Researcher: The target is the beta subunit of a C-deglycosylation enzyme from Burkholderiaceae, and the binder is a 63-residue minibinder.

Target sequence: MFDKYIICENSLRQHVENGETRRYSVGVRLPYYRALGLSMVEQIALTIDGEPVAREHMTLTVADGRFPVAELGSALDARWGFGEIARLEVDGTLPQTGGAHDVQIEQHLRISYLPFTLVGKDRKQLAVV

Starting design: GNNPYDASSAEFKQDVKENEEAILREVREMASKYLSPGEAEREVEQLREWIQRVVDEVERAEQ

This is the structural model for those sequences.
Amino acid sequence: MFDKYIICENSLRQHVENGETRRYSVGVRLPYYRALGLSMVEQIALTIDGEPVAREHMTLTVADGRFPVAELGSALDARWGFGEIARLEVDGTLPQTGGAHDVQIEQHLRISYLPFTLVGKDRKQLAVV
Amino acid sequence: GNNPYDASSAEFKQDVKENEEAILREVREMASKYLSPGEAEREVEQLREWIQRVVDEVERAEQ
């Protein structure tokens, strides 16, 4: 229902550390209509220009804090709000392209009253801002 | 960080405002399949309250 809003337009950024590009990030929303505890975000899968990003290289920043994606299951006191833009950071460099990057994301959500995992998917072409 | 009024946030919130009735209908339909009538209406009412706050924010930003 909210899949088309997962990837935020104009949100792809590169981060320079010590004169080198070591990280990039993209803004992402929760594809669900109420706040969700981060421990209920069972999976975030990011693919950049056709290359899957390793889960251990991703960090999610929400208003309540900054959490490795591989450790979301233990983030028991942090929540992600409906409409809140989280920053998904990746340790690594963007693949070289002549322009926009293909950004593809999939999120798997555990919703307490549903008997199945809710899967949200989005894909957009983003230039670095 | 989070900026609810950057271009991406503004577009999202405007779409929520324009589609409030459809959003509430879809949520009611989904919640009613798995929750009691009272629980489903509570889900819908919580979302309605959130949407009203979004609408208020959008209308303030348009002034």

How does the binder sit?

Modeller: It presents two helices. On helix 1, F12 nestles among target Y5, R29, F82 and G83, while Y34 lies along the target's loop from Y113 to F116. On helix 2, E43 engages target Y33 and R34, L47 meets target Y33, and W50 rests on target F82. All structures and binding effects here are computed, with no experimental test.

Researcher: With that as the template, what do E26F and Y34R in helix 1 do?

Modeller: The variant ranks lower and is set aside. In the template, E26 touches target M1 and Y34 covers a largely hydrophobic target loop, but the variant cannot be placed reliably. Arginine may suit that loop poorly, though either mutation could be responsible.

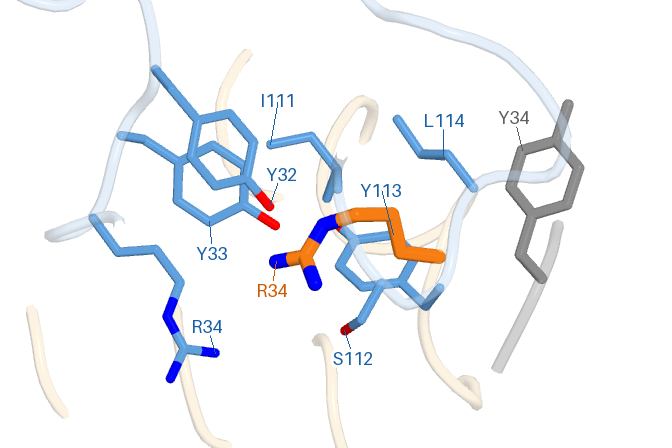
Y34R laid onto the template's pose near target Y33, Y113 and L114, with the old side chain gray, the new one orange and target residues blue. Throughout, dashed lines are the polar contacts of just the one model drawn; only those that persist from model to model count as bonds in the text.

Researcher: And S8Y, early in helix 1?

Modeller: It is predicted to be deleterious, so serine stays. S8 makes a backbone hydrogen bond to target R29, whereas the tyrosine variant finds no dependable pose. A large, rigid ring may be hard to accommodate here.

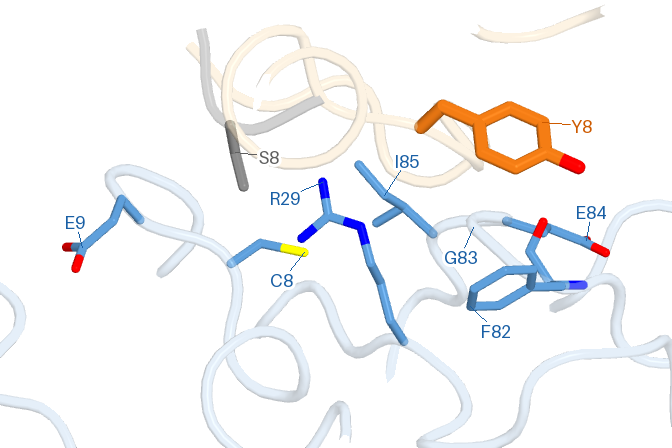
S8Y laid onto the template's pose near target C8, E9, R29 and I85.

Researcher: What about S8D, with W50S in helix 2?

Modeller: This is a better predicted binder and becomes the template. D8 forms a salt bridge with target R29, packs against target C8 and E9, and hydrogen-bonds to the latter's backbone. S50 still touches target F82, which binder V54 now reaches too, while binder A31 and E43 meet target Y113. The new polar contacts, the loss of tryptophan's bulk, or both may help.

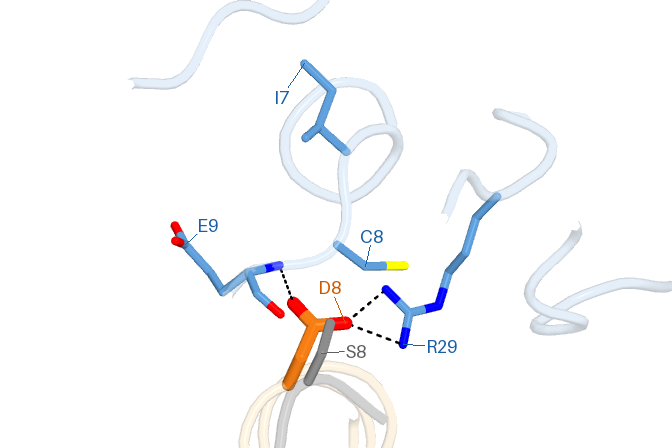
S8D beside target C8, E9 and R29.

Researcher: How do F12W and S50D fare?

Modeller: They are predicted to be neutral together, and the template stands. W12 contacts the same target residues as phenylalanine, Y5, R29, F82 and G83, and D50 still meets target F82. The site around position 12 seems to accept a larger aromatic ring.

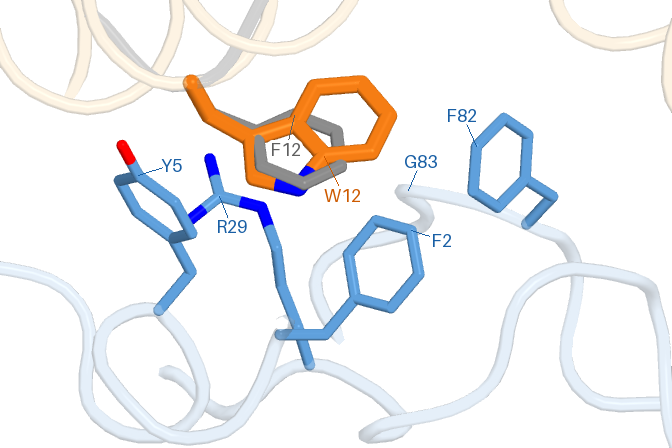
F12W among target Y5, R29, F82 and G83.

Researcher: What happens with F12E and V27S, both in helix 1?

Modeller: That variant ranks far lower and is dropped. F12's packing and V27's contact with target Y33 give way to an uncertain pose. Both mutations replace hydrophobic side chains with polar ones, and burying a charge at position 12 is plausibly costly, though their effects are not separated.

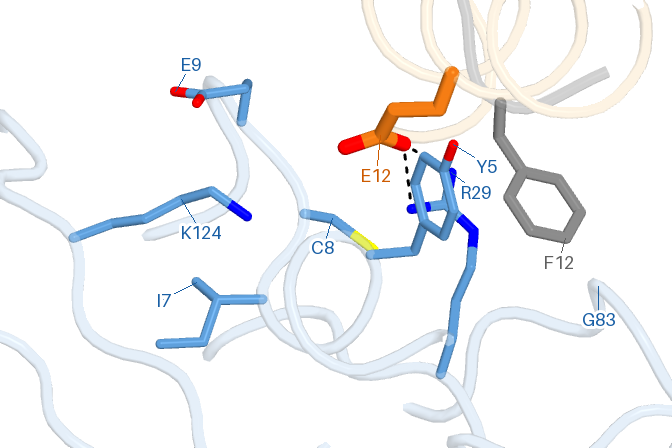
F12E with target Y5, R29 and G83.

Researcher: And L47H, in helix 2?

Modeller: It gives a far better predicted binder, the new template. Leucine touches only target Y33, while histidine lies against target Y32, Y33 and R34 and hydrogen-bonds to Y32. A ring with polar atoms may suit this aromatic and charged loop. Elsewhere, binder S9 gains a hydrogen bond to target R29 and binder E43 loses its bond to target Y33, so the benefit may extend beyond local chemistry.

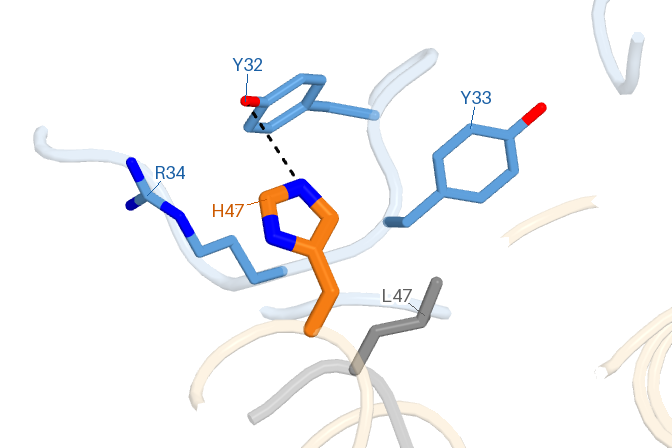
L47H against target Y32, Y33 and R34.

Researcher: What do Q46L and S50D do on the same helix?

Modeller: The ranking hardly moves, and neither is kept. L46 trades glutamine's hydrogen bond to target R34 for packing. D50 stays against that arginine but bonds to the backbone of target A35, where serine uses that of Y33. These look like roughly even exchanges.

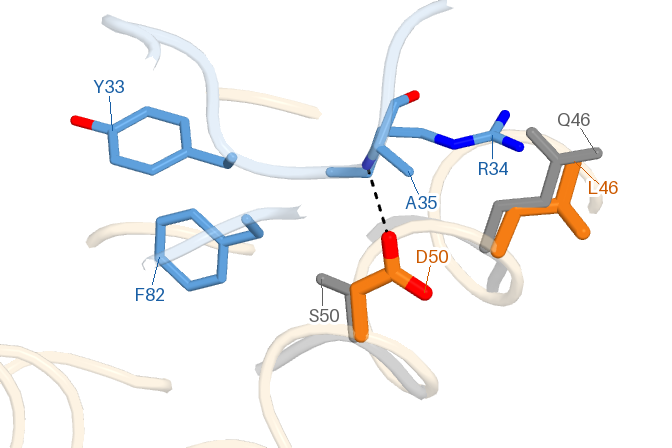
Q46L and S50D near target Y33, R34 and A35.

Researcher: How about H47A with V54Y, further along helix 2?

Modeller: The pair is predicted to be beneficial and is carried forward. A47 retains only the contact with target Y33, giving up histidine's hydrogen bond. Y54 covers target G83 as well as the F82 that valine touches, and binder E26, V27 and M30 pick up target M1, Y33 and Y113, respectively. Broader packing may outweigh the lost bond, but neither mutation can be credited alone.

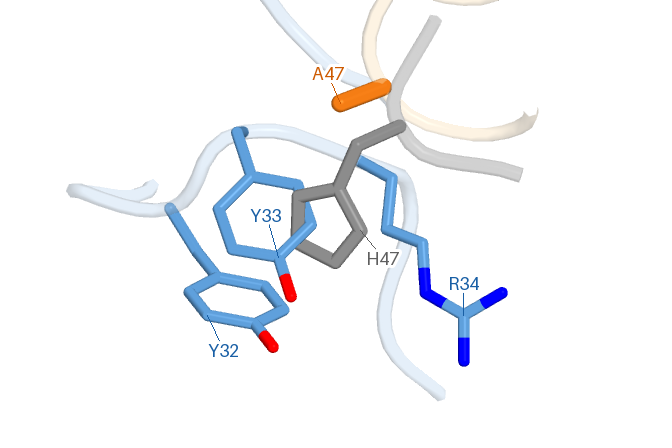
H47A beside target Y32, Y33 and R34.

Researcher: What does reversing a charge with D8K do?

Modeller: It is predicted to be neutral, so D8 remains. Lysine loses the salt bridge to target R29 but makes a backbone hydrogen bond to it and rests against target E9. The salt bridge therefore seems dispensable in this template.

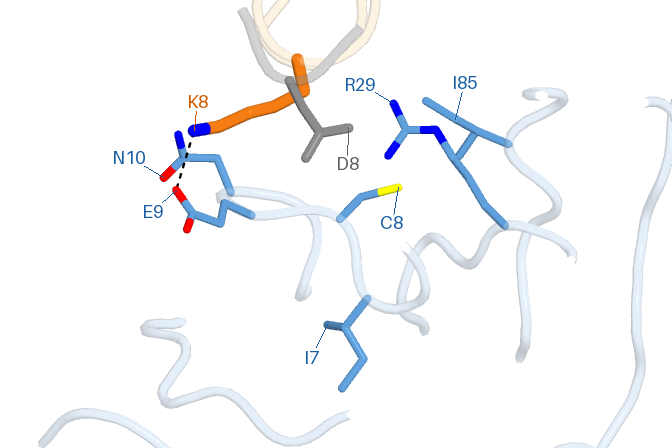
D8K near target C8, E9 and R29.

Researcher: And E43D, in helix 2?

Modeller: This is a poorer predicted binder, and glutamate stays. Aspartate preserves the hydrogen bond to target Y33 and the salt bridge to target R34, but no longer packs against target Y33 and Y113. Binder M30 and A31 also lose that Y113. Since the charge is unchanged, glutamate's extra methylene probably matters for reach and packing.

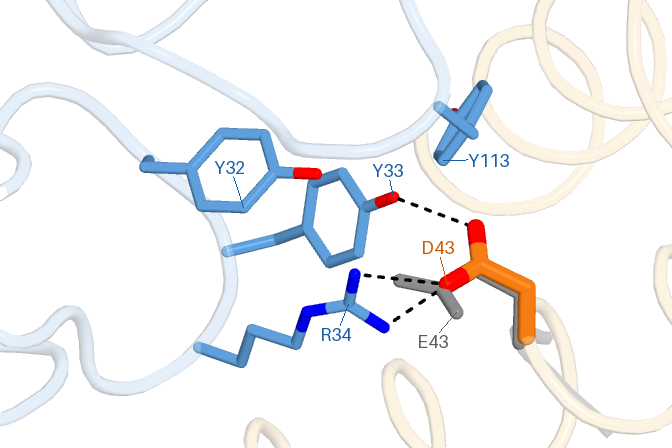
E43D among target Y33, R34 and Y113.

Researcher: What about D8G and E26D?

Modeller: They rank about level with the template, which is retained. G8 only grazes target R29, and D26 loses glutamate's contact with target M1. However, binder D6 forms a salt bridge with target R29 and binder S9 hydrogen-bonds to it, so neighbours may compensate for the missing aspartate.

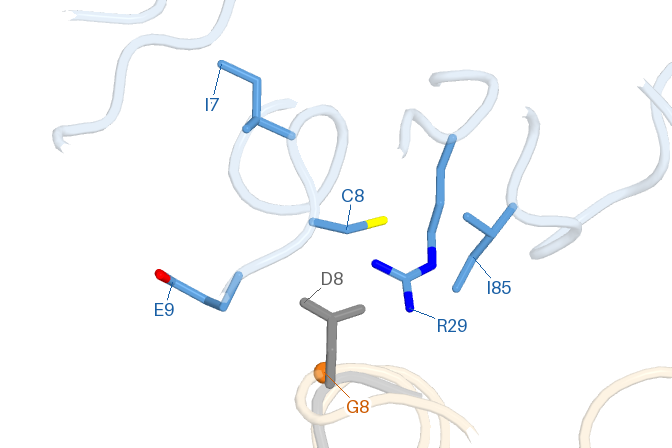
D8G near target C8, E9 and R29.

Researcher: How do D15K and V16R, in helix 1, compare?

Modeller: They are predicted to be strongly deleterious and are discarded. D15 packs against and hydrogen-bonds to target Y5, and V16 touches target F82. Neither replacement holds a steady contact, and the pose shifts. Long, positive side chains seem ill suited to this aromatic patch, at least as a pair.

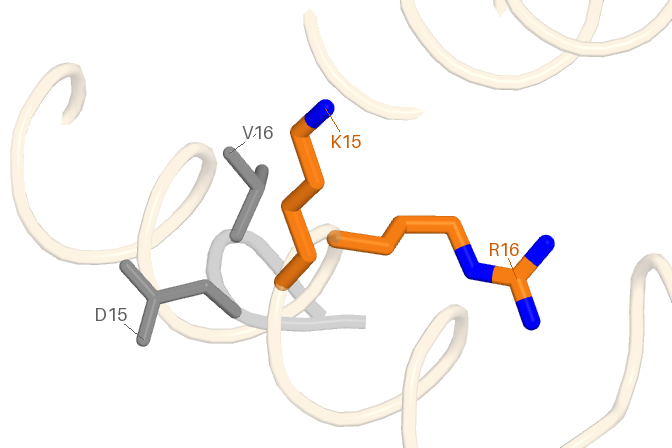
D15K and V16R with the old binder laid onto the new pose and no target residue close enough to draw.

Researcher: And V16F with A31M, on that same helix?

Modeller: The result is a far poorer predicted binder, so the template holds. F16 adds target F2 and Y5 to valine's F82 contact, while M31 exchanges target Y113 for Y32, Y33 and L114. Meanwhile, binder F12 loses target F2 and F82. The new ring may compete with F12 for that surface, although methionine could also contribute.

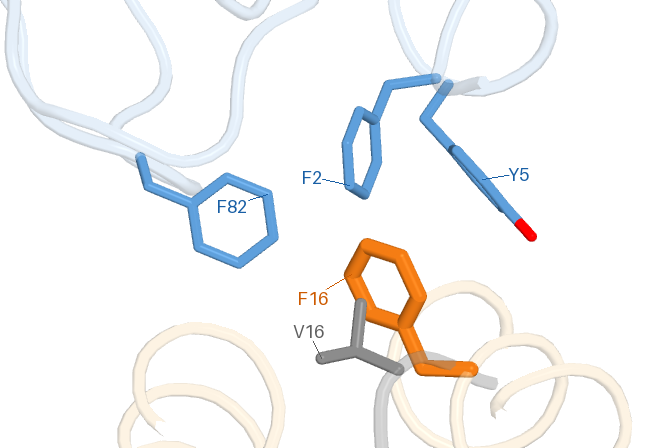
V16F among target F2, Y5 and F82.

Researcher: What does S50T do by itself?

Modeller: It leaves the ranking essentially unchanged and is not adopted. Serine hydrogen-bonds to the backbone of target Y33 and touches target R34, whereas threonine leans on target F82. That hydrogen bond appears replaceable.

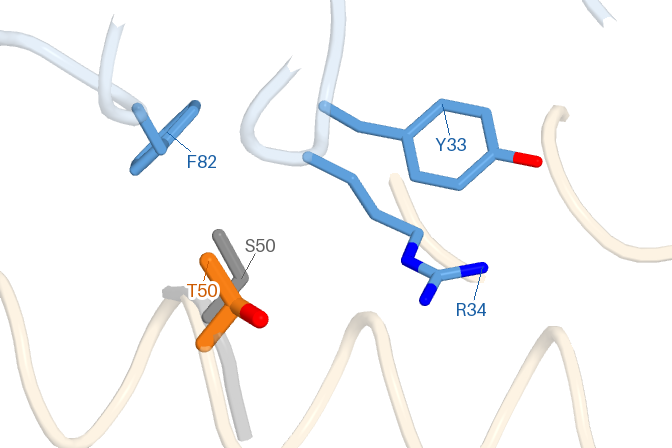
S50T near target Y33, R34 and F82.

Researcher: What about D8M with E43W?

Modeller: This variant ranks far lower and is not kept. M8 lies against target Y5, C8 and E9. W43 hydrogen-bonds to target Y32 and packs against target R34, I111 and Y113. Both positions lose their salt bridges. Because position 8 tolerates that loss in other variants, E43W is the likelier cause, though it is not isolated.

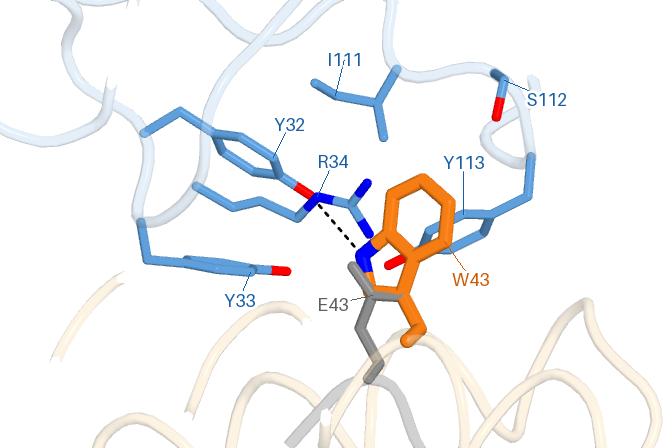
E43W among target Y32, R34, I111 and Y113.

Researcher: And D8L with its neighbour S9Q?

Modeller: Together they rank higher and become the template. L8 gives up the salt bridge but packs against target C8, E9 and I85, with a backbone hydrogen bond to target R29. Where S9 only brushes target R29 and I85, Q9 hydrogen-bonds to the first, packs against the second and also bonds to the backbone of target G83. Nonpolar packing and longer polar reach may both contribute.

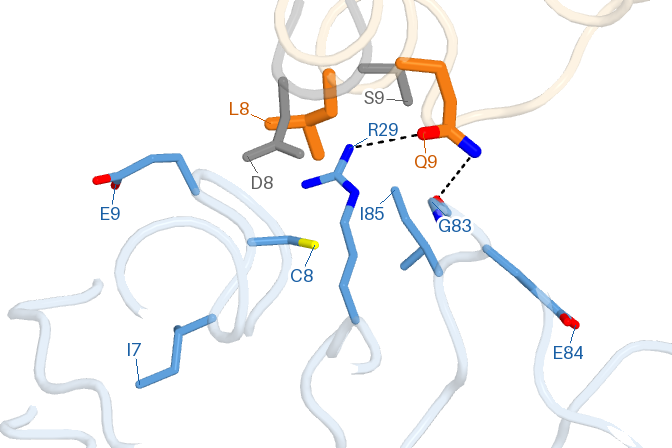
D8L and S9Q with target C8, E9, R29, G83 and I85.

Researcher: How do I23V in helix 1 and Y54L in helix 2 fare?

Modeller: The combination is predicted to be strongly deleterious and is left out. V23 still touches target F2, and L54 keeps target F82 but loses G83. Binder L8, F12 and I51 also lose target I85, F2 and F82, respectively. Smaller side chains may loosen the packing more widely, with each mutation's share unresolved.

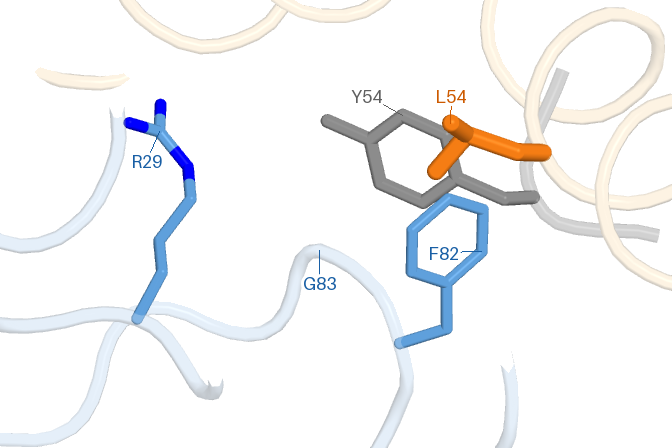
Y54L near target R29, F82 and G83.

Researcher: Which design ranks highest overall?

Modeller: The one carrying S8L, S9Q, L47A, W50S and V54Y relative to the start. It is a far better predicted binder than the starting design, with a confidently modelled interface.

Final design: GNNPYDALQAEFKQDVKENEEAILREVREMASKYLSPGEAEREVEQARESIQRYVDEVERAEQ

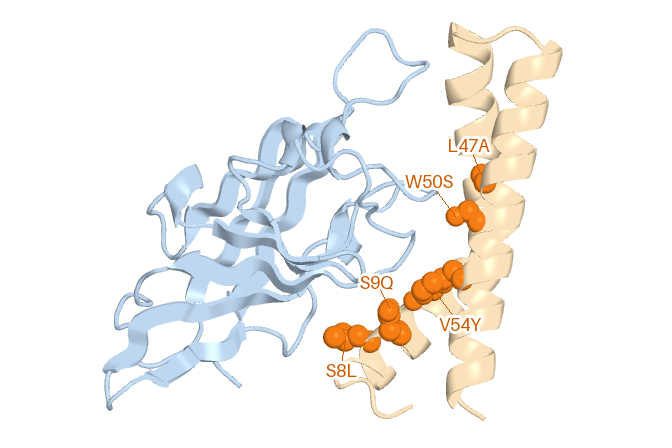
The final complex, with the target pale blue, the binder pale orange and the side chains that differ from the start as orange spheres.

Researcher: What does this target want from a binder?

Modeller: The predictions favor aromatic side chains at binder positions 12 and 54, around target F82 and G83, supported by D15 against target Y5 and a compact V16. They favor glutamate at 43, long enough to pair with target R34 while packing against target Y33 and Y113. Keeping binder I23, V27, A31 and Y34 also looks preferable, though that evidence comes from paired mutations.

Near target R29 and I85, the favored pairing is leucine at 8 and glutamine at 9. Histidine ranks far above leucine at 47, yet alanine serves alongside Y54, and position 50 accepts several small polar residues. The predictions argue against tyrosine at 8 and a shorter acid at 43. Less directly, they also disfavor charge at 12, positive residues at 15 and 16, and added bulk at 16, 31 or 43, even when the larger side chain touches more of the target.